An aspartate on a loop of the thiamine biosynthesis protein ThiS, from the Bacteroidota/Chlorobiota group, gave this site its character: a negative charge right beside a hydrophobic methionine and isoleucine. That protein was our target, and the binder was an antibody Fv.

The target sequence was: MNIKINGEILELNEKTNLSEFVTHRLNGKEPRGIAVALNDMIIPKSKWNETILSENDNVEIVHAVQGG

The starting design was: VH: EVQLQQSGPVLVKPGASVKISCKASGYIFTSSILHWVRQSNGKSLEWIGRIDPSNGATSYKHNFKDKASLTVDKSSSTAYMELHSLTSEDSAVYYCARGLLGYWGQGTTLTVSS VL: QAVVTQESALTTSPGETVTLTCRSSTGAITEDTNVNWVQEKPDHLFTGLIAGTSFRLPGVPARFSGSLIGDKAALTITGAQTEDEAIYFCALATPDTWVFGGGTKLTVL

In silico complex, binder last:
């Protein structure tokens, strides 16, 4: 299935929840200072494990940028 | 820098149609949903609808389904809202806003007057 | 249809902490509810502050924070500044639409 991540098309070969997706994108680092929007809706971290990605989902990873 | 540049103010007569543009820059146009919102009498905000620029998929508030038509042109990074069958009640300032509502266009004033 | 209610006006002074609230007629606002906060300054200058109830958007000053207080969403300005005089809207996402509150006019004297 195809999803969009930060404007780029990504093909997923397996059923994937948001927790697995974020973990892979962060190379196992802790997701500190980020938010994830799924189709224009922030998904709280407590819901990532139960949130399943679907065809044409728009995922946006937003970093809280605190100046220096 | 993220910018949403809207087309200029419009004065039309009742019954007309108009097309308002919103040109995006400073980010990947297809990465965020665009919302359209209006503000009547400098007070209340009403959500009109949204469009996913990557595939053109739209969703409208029920009372705007026959009033507004949302489109995009990916090659120019521009979103459009066409408003139909205008009445004086449609006079408002119209905004495009990037997903999460973080960045807004400067607004387009629409005046419908006889 | 949800009705989103905000204080119509609040007054504070520079350096004070002020809290604006946002309530939904359809039930308690929880961490699963998406609430955004938007600032309107004079001449229709709209800027987003908070998304997803508590996430401060990039570039927003650290004095702005979003939270839950009881069954309401809250926007807190810690150490208000004169430039924070503005109208503040909350926006609640529902399955079909975004619903805005009526806005809170914050005066900083």

Every structure and binding effect here was inferred by computation, and none was measured. Numbering ran sequentially along each chain, without an antibody numbering scheme.

Our aspartate, target Asp40, met heavy-chain Ile33 and His35. Heavy-chain Asp52 and Arg98 formed salt bridges with target Lys4 and Glu60, respectively, while the light chain covered several hydrophobic residues. Each mutant was built on and compared with the baseline, the best design up to that point, and its mutations were kept only if it scored above that design.

## Mutant 1: heavy-chain G99A

We began in CDR-H3, where heavy-chain Gly99 only grazed target Asp40. With G99A, the design scored level with the baseline. Alanine made the same marginal contact, so its extra methyl group apparently found room but nothing useful to do.

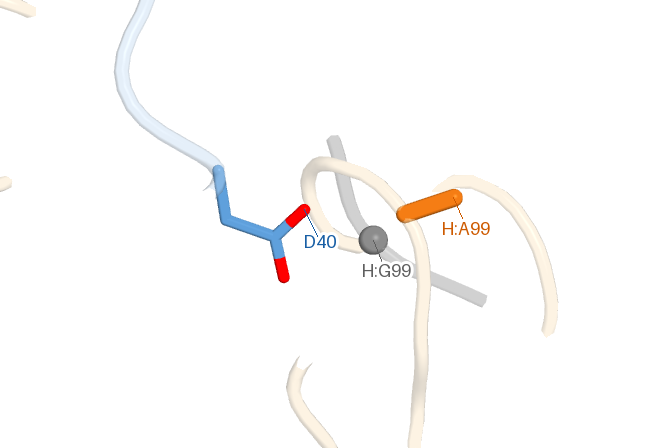
Heavy-chain G99A is shown near target Asp40, with the old residue gray, the new one orange and the target blue. Dashes in these pictures mark polar contacts in a single prediction; the text goes by what most predictions agree on, which may be fewer bonds.

## Mutant 2: light-chain G52S, F55L and R56E

In CDR-L2, light-chain Phe55 lay against target Ile34, Ala35, Val62 and Ala64, while light-chain Gly52 and Arg56 brushed target Ile42 and Ala64, respectively. The triple mutant was predicted to bind more weakly. Its complex could not be modelled reliably, which left no contacts to inspect and no way to blame one mutation.

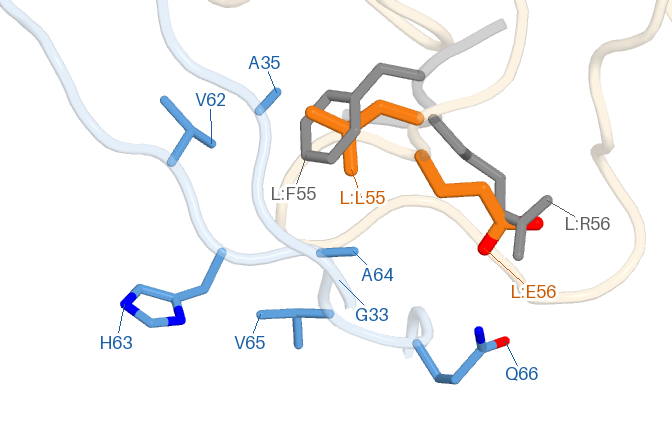
Light-chain F55L and R56E are shown with target residues including Ala35, Val62 and Ala64.

## Mutant 3: heavy-chain I33D

Heavy-chain Ile33, in CDR-H1, rested against target Asp40. Replacing it with aspartate left predicted binding about the same. The new side chain kept that packing but brought two negative charges together, and heavy-chain Ser32 lost its hydrogen bond to target Glu60. Both changes looked unfavorable, so the contacts did not explain the tolerance.

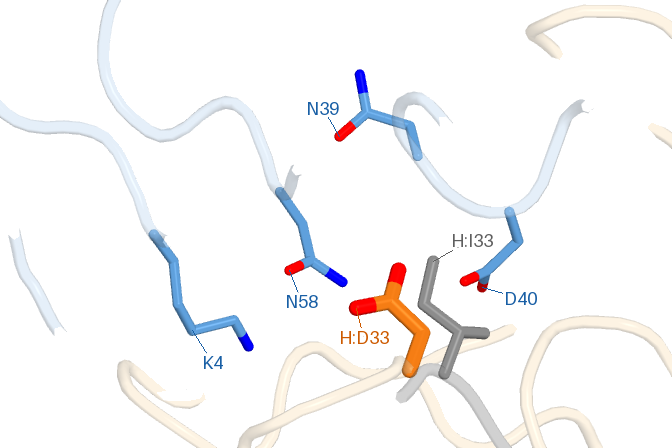
Heavy-chain I33D is shown among target Lys4, Asn39, Asp40 and Asn58.

## Mutant 4: heavy-chain S31T and S32T, light-chain F55I

Heavy-chain Ser31 touched target Asn6, heavy-chain Ser32 hydrogen-bonded to target Glu60, and light-chain Phe55 covered its hydrophobic patch. Changing all three gave a design that scored on a par with the baseline.

The threonines preserved the serines' contacts, and heavy-chain Thr31 also reached target Gly7. Light-chain Ile55 settled against target Ala35 and Gln66, while heavy-chain Arg98 lost its salt bridge. Gains and losses may have cancelled.

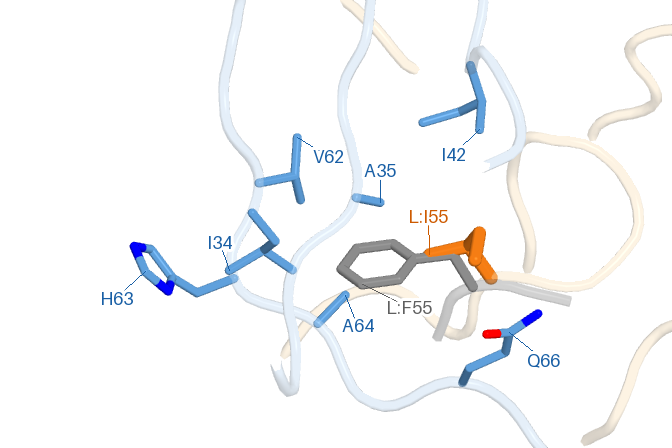
Light-chain F55I is shown with target residues including Ala35, Val62 and Gln66.

## Mutant 5: heavy-chain T30V

Heavy-chain Thr30 used its backbone to hydrogen-bond to target Lys4. Swapping its hydroxyl for a methyl group made no appreciable difference to predicted binding. Valine kept the bond, presumably because it needed no side-chain atom, although heavy-chain Ser31 lost its contact with target Asn6.

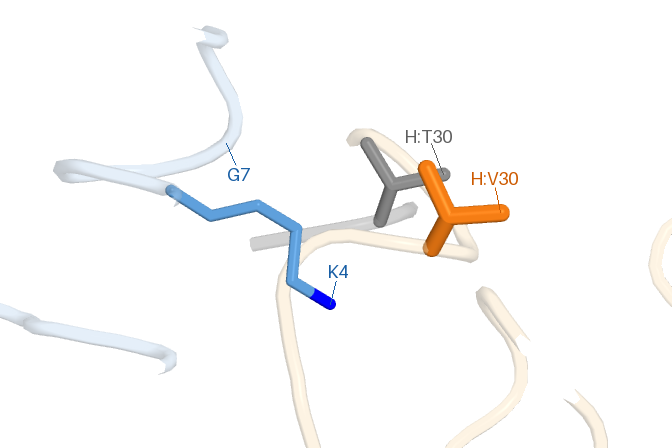
Heavy-chain T30V is shown beside target Lys4 and Gly7.

## Mutant 6: heavy-chain N55Y

Over in CDR-H2, heavy-chain Asn55 had no consistent partner on the target. The tyrosine mutant scored above the baseline and took its place. The larger side chain reached Ile9, on a target strand, and laying an aromatic ring against that hydrophobic residue may have helped in this setting.

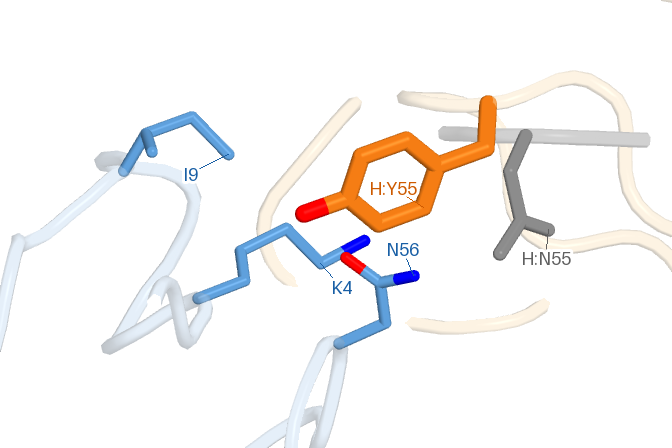
Heavy-chain N55Y is shown with target Lys4, Ile9 and Asn56.

## Mutant 7: heavy-chain G99Q

Heavy-chain Gly99, still just skimming target Asp40, now became glutamine. This mutant was predicted to bind more tightly, and G99Q was carried forward.

The glutamine hydrogen-bonded to target Glu60 and leaned on Val62. Heavy-chain Ile33 gained contact with target Asn39, and the heavy-chain Leu100 backbone bonded to target Asp40, though heavy-chain Thr30 lost a bond to the target Gly7 backbone. Glutamine probably offered what alanine had lacked: enough length to reach the carboxylate, and an amide to donate a hydrogen bond.

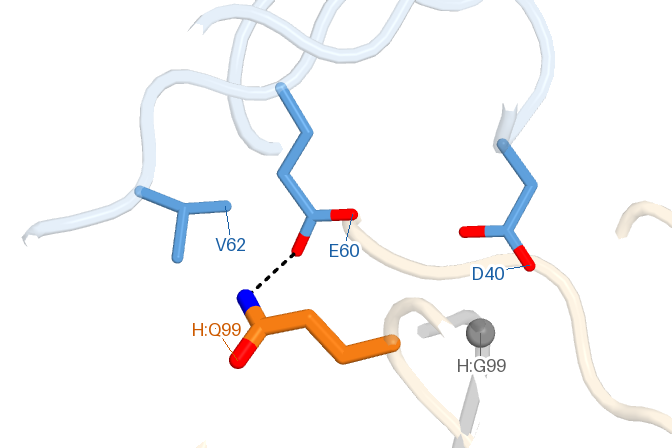
Heavy-chain G99Q is shown with target Asp40, Glu60 and Val62.

## Mutant 8: heavy-chain S32N

Target Glu60 also accepted a hydrogen bond from heavy-chain Ser32. With asparagine in the serine's place, the design scored below the baseline. The bond survived, so the contacts alone gave no explanation. Since threonine had been tolerated in mutant 4, this position may have preferred a compact hydroxyl side chain.

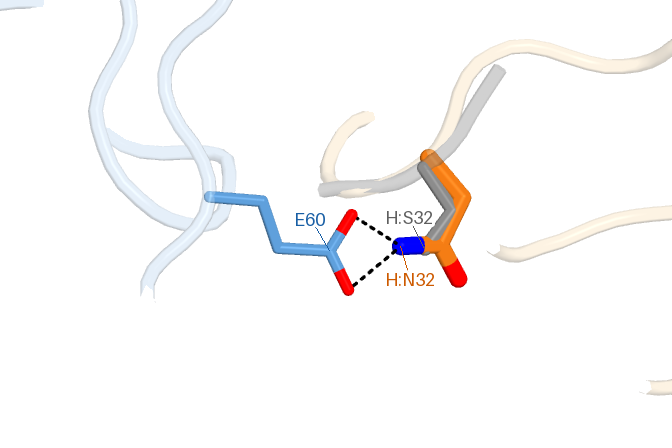
Heavy-chain S32N is shown next to target Glu60.

## Mutant 9: heavy-chain I33Y and Y55D, light-chain G52I

Heavy-chain Ile33 sat against target Asn39, Asp40 and Asn58, and heavy-chain Tyr55 against target Ile9 and Asn56. Light-chain Gly52 scarcely reached target Ile42. Together, the three mutations scored far below the baseline, and no dependable model of the complex emerged. Added bulk at two positions might have crowded the interface, but the individual effects could not be separated.

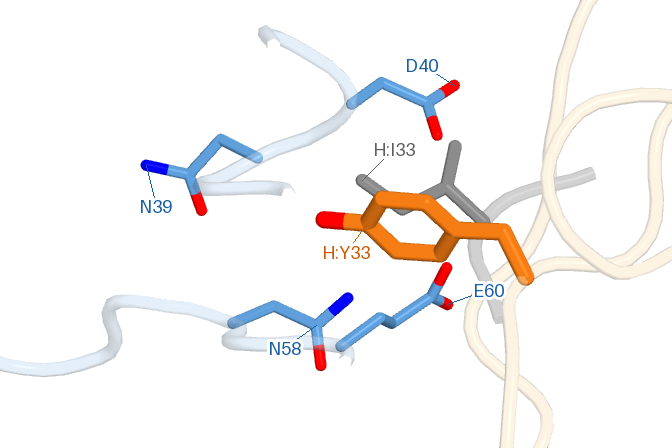
Heavy-chain I33Y is shown among target Asn39, Asp40, Asn58 and Glu60.

## Mutant 10: heavy-chain S54G and L100M, light-chain T97D

Heavy-chain Ser54 touched and hydrogen-bonded to target Lys4. Heavy-chain Leu100 nestled against target Ala37, Asp40 and Ile42, while light-chain Thr97 had no regular contact. The combination was predicted to bind more tightly, and all three mutations entered the baseline.

The flexible methionine kept leucine's contacts and added target Val62. Glycine largely let go of target Lys4, but neighboring heavy-chain Tyr55 now packed against that lysine and bonded to its backbone. Heavy-chain Thr30 regained its bond to target Gly7, heavy-chain Ile33 lost target Asn39, and light-chain Asp97 found no partner. Better hydrophobic fit or a resettled CDR-H2 could have helped, though neither was tested alone.

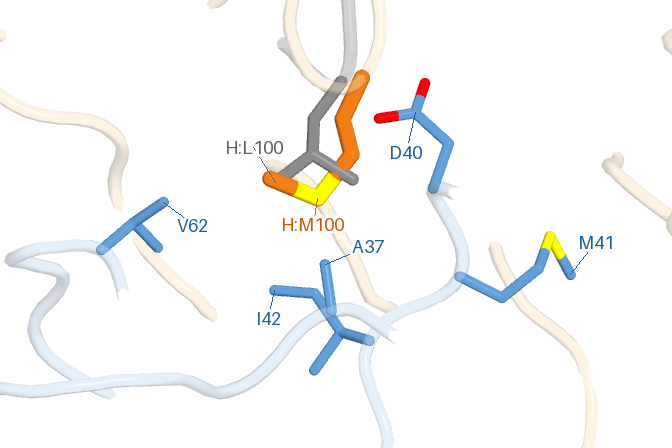
Heavy-chain L100M is shown with target Ala37, Asp40, Met41, Ile42 and Val62.

## Mutant 11: heavy-chain Y55L

Heavy-chain Tyr55 now lay against target Lys4 and Asn56, with a hydrogen bond to the lysine's backbone. The leucine version was predicted to bind more weakly.

Leucine touched both residues and target Ile9, but made no hydrogen bond. Light-chain Phe55 gained target Val62, while heavy-chain Thr30 lost its bond to target Gly7, and light-chain Ala51 and Ser54 lost contacts with target Ile42 and Gln66. The cost may have come from this wider rearrangement, with no single contact clearly responsible.

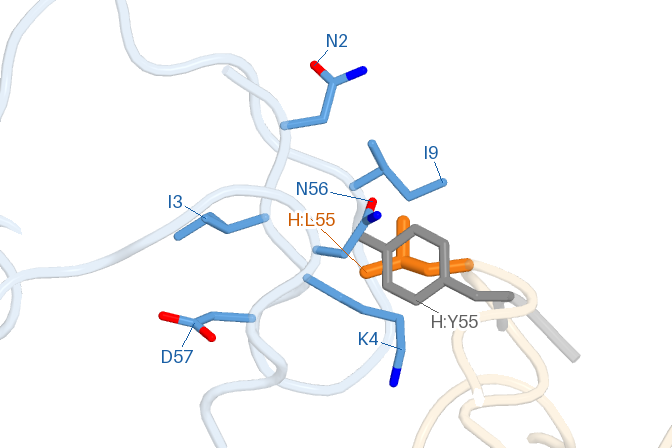
Heavy-chain Y55L is shown with target residues including Lys4, Ile9 and Asn56.

## Mutant 12: light-chain W98T

Light-chain Trp98, in CDR-L3, made only glancing contact with target Asp40 and Met41. Threonine there scored above the baseline, and the mutation was kept.

The new residue had no lasting contact of its own. Elsewhere, the heavy-chain Ser31 backbone bonded to target Asn58 and light-chain Phe55 picked up target Val62. Light-chain Ala51 lost target Ile42, and light-chain Ser54 lost bonds to target Gln66 and Gly67. The benefit was probably indirect, perhaps because removing a bulky ring let the two chains sit differently.

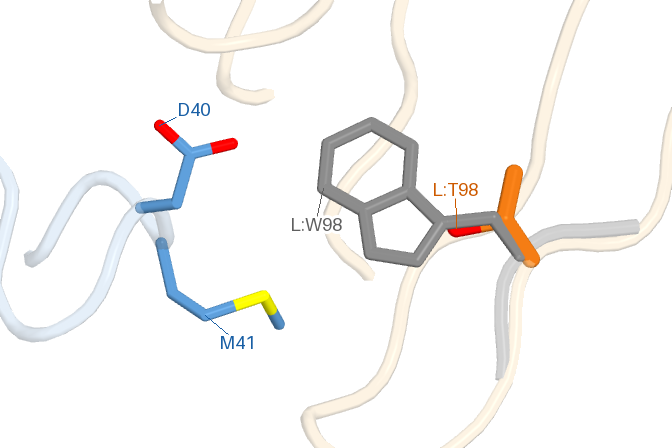
Light-chain W98T is shown near target Asp40 and Met41.

## Mutant 13: heavy-chain S32Y

We returned to heavy-chain Ser32 and its hydrogen bond to target Glu60. With tyrosine there, the design was predicted to bind far more weakly, and it could not be placed on the target with any certainty. Tyrosine still carried a hydroxyl, but on a ring that was probably too large for the space.

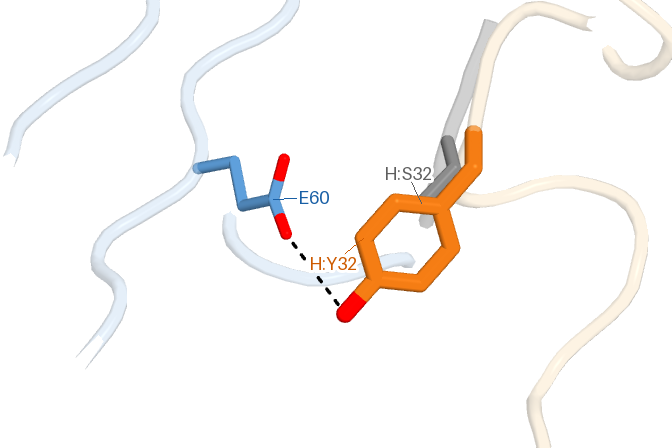
Heavy-chain S32Y is shown with target Glu60.

## Mutant 14: heavy-chain D52Q

Heavy-chain Asp52 formed the CDR-H2 salt bridge with target Lys4. Its glutamine replacement scored below the baseline. The neutral amide bonded to the target Asn56 backbone and touched Asn58 instead. Heavy-chain Ile33 lost target Asn58, and heavy-chain Arg98 lost its pairing with target Glu60. The new contacts apparently could not repay the missing salt bridges.

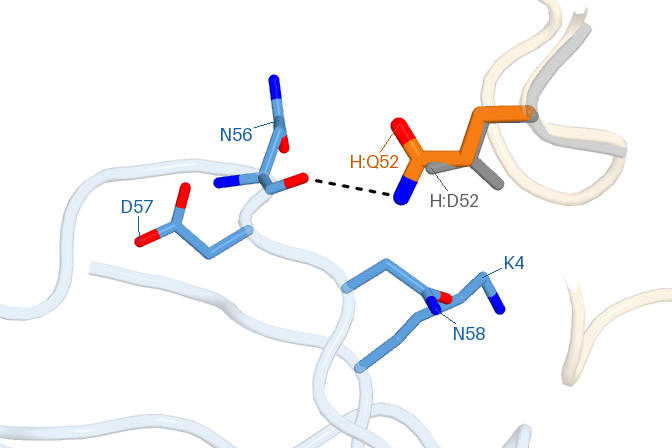
Heavy-chain D52Q is shown among target Lys4, Asn56, Asp57 and Asn58.

## Mutant 15: heavy-chain Y55N

This mutation restored the original asparagine where heavy-chain Tyr55 engaged target Lys4 and Asn56. Predicted binding was essentially unchanged, and the baseline retained tyrosine. Asparagine merely brushed target Asn56, so the contacts did not account for the result. Tyrosine's earlier advantage may have depended on surroundings that had since changed.

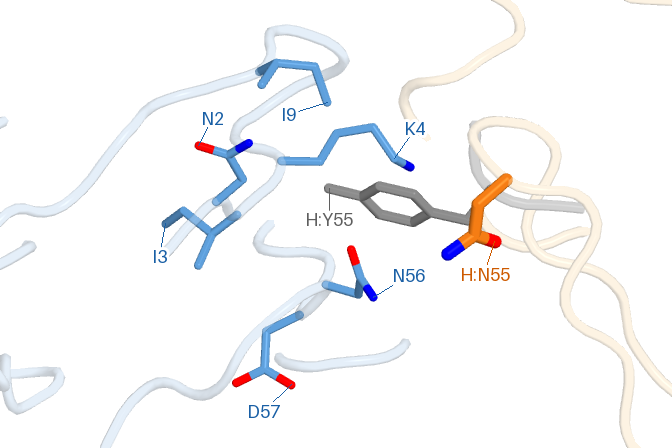
Heavy-chain Y55N is shown with target residues including Lys4, Ile9 and Asn56.

## Mutant 16: heavy-chain M100K

Heavy-chain Met100 fitted against target Ala37, Asp40 and Ile42, its backbone bonded to the aspartate. The lysine mutant scored far below the baseline.

Yet lysine kept those contacts, added a salt bridge to target Asp40 and bonded to its backbone. Light-chain Asn34 and Ala51 even gained packing against target Ile42. The contacts thus failed to explain the drop. One possibility was that stripping water from a charge in this partly hydrophobic spot cost more than the salt bridge returned.

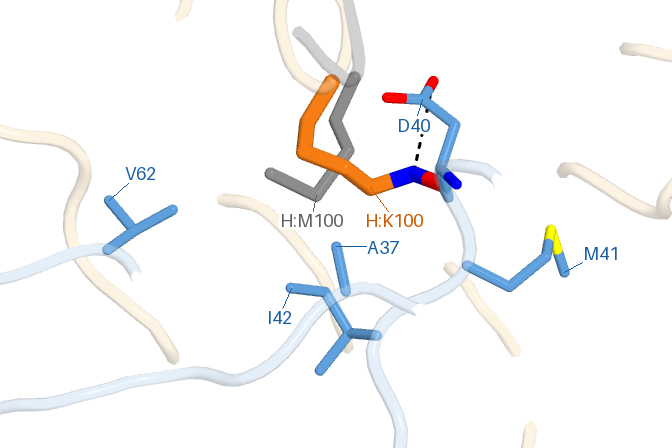
Heavy-chain M100K is shown with target Ala37, Asp40, Met41, Ile42 and Val62.

## Mutant 17: light-chain F55M

Light-chain Phe55 covered target Ala35, Val62 and Ala64. Methionine in its place scored about even with the baseline. It kept both alanines and traded target Val62 for Ile42, which suggested that this hydrophobic patch did not require an aromatic ring.

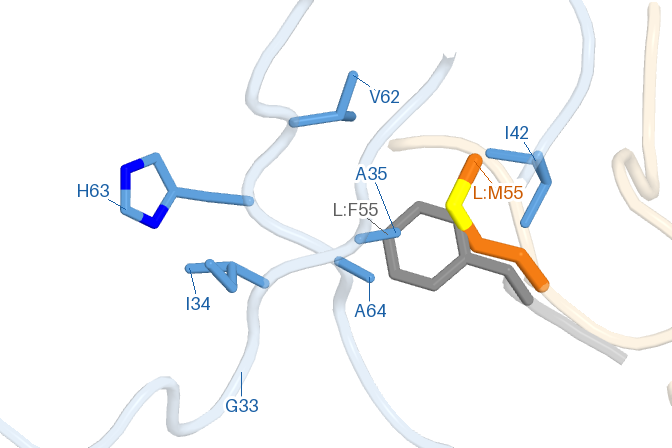
Light-chain F55M is shown with target residues including Ala35, Ile42, Val62 and Ala64.

## Mutant 18: heavy-chain T30S, Y55N and Q99F

Heavy-chain Thr30 bonded to target Lys4 and Gly7, heavy-chain Tyr55 engaged target Lys4 and Asn56, and heavy-chain Gln99 hydrogen-bonded to target Glu60. With all three replaced, the design was predicted to bind more weakly.

Serine kept threonine's bonds, and asparagine again only grazed target Asn56. Phenylalanine pressed against target Glu60 and Val62 without a hydrogen bond, and light-chain Pro58 lost target Val62. Because Y55N alone had been neutral, suspicion fell on Q99F, although it was never isolated.

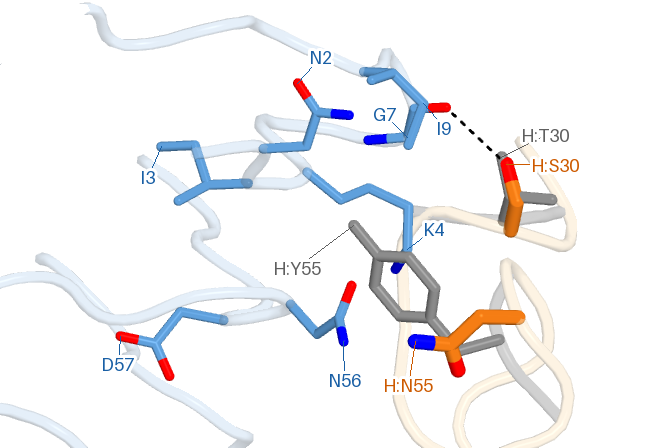
Heavy-chain T30S and Y55N are shown with target residues including Lys4, Gly7 and Asn56.

## What the target wanted

The best design was mutant 12, which carried heavy-chain S54G, N55Y, G99Q and L100M with light-chain T97D and W98T. It scored far above the starting design, and its interface was modelled with confidence.

Its sequence was: VH: EVQLQQSGPVLVKPGASVKISCKASGYIFTSSILHWVRQSNGKSLEWIGRIDPGYGATSYKHNFKDKASLTVDKSSSTAYMELHSLTSEDSAVYYCARQMLGYWGQGTTLTVSS VL: QAVVTQESALTTSPGETVTLTCRSSTGAITEDTNVNWVQEKPDHLFTGLIAGTSFRLPGVPARFSGSLIGDKAALTITGAQTEDEAIYFCALATPDDTVFGGGTKLTVL

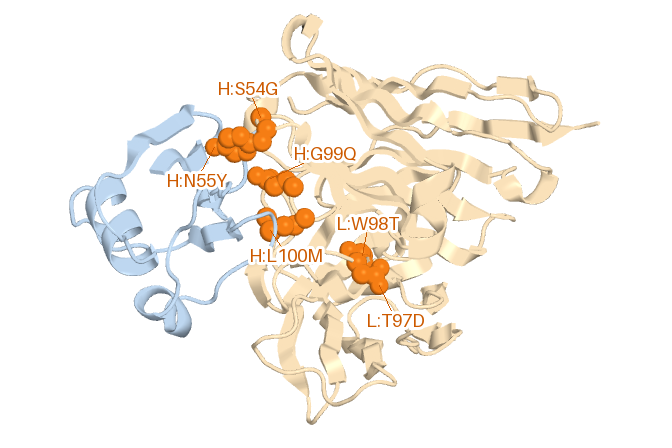
The final complex is shown with the target pale blue, the binder pale orange and the side chains changed from the start as orange spheres.

The predictions favored polar partners for the target's charges. Target Glu60 took a small hydroxyl at heavy-chain 32, arginine at heavy-chain 98 and a long amide at heavy-chain 99. Target Lys4 preferred aspartate to glutamine at heavy-chain 52. Heavy-chain His35 met target Asp40 and light-chain Asp32 met target Lys47, though neither was varied.

For the hydrophobic surfaces, the predictions favored an uncharged side chain such as methionine at heavy-chain 100, and phenylalanine or methionine at light-chain 55. Threonine was preferred to tryptophan at light-chain 98, while the value of heavy-chain Tyr55 depended on context.

They argued against bulk at heavy-chain 32, leucine at heavy-chain 55 and lysine at heavy-chain 100, however inviting a salt bridge to target Asp40 looked.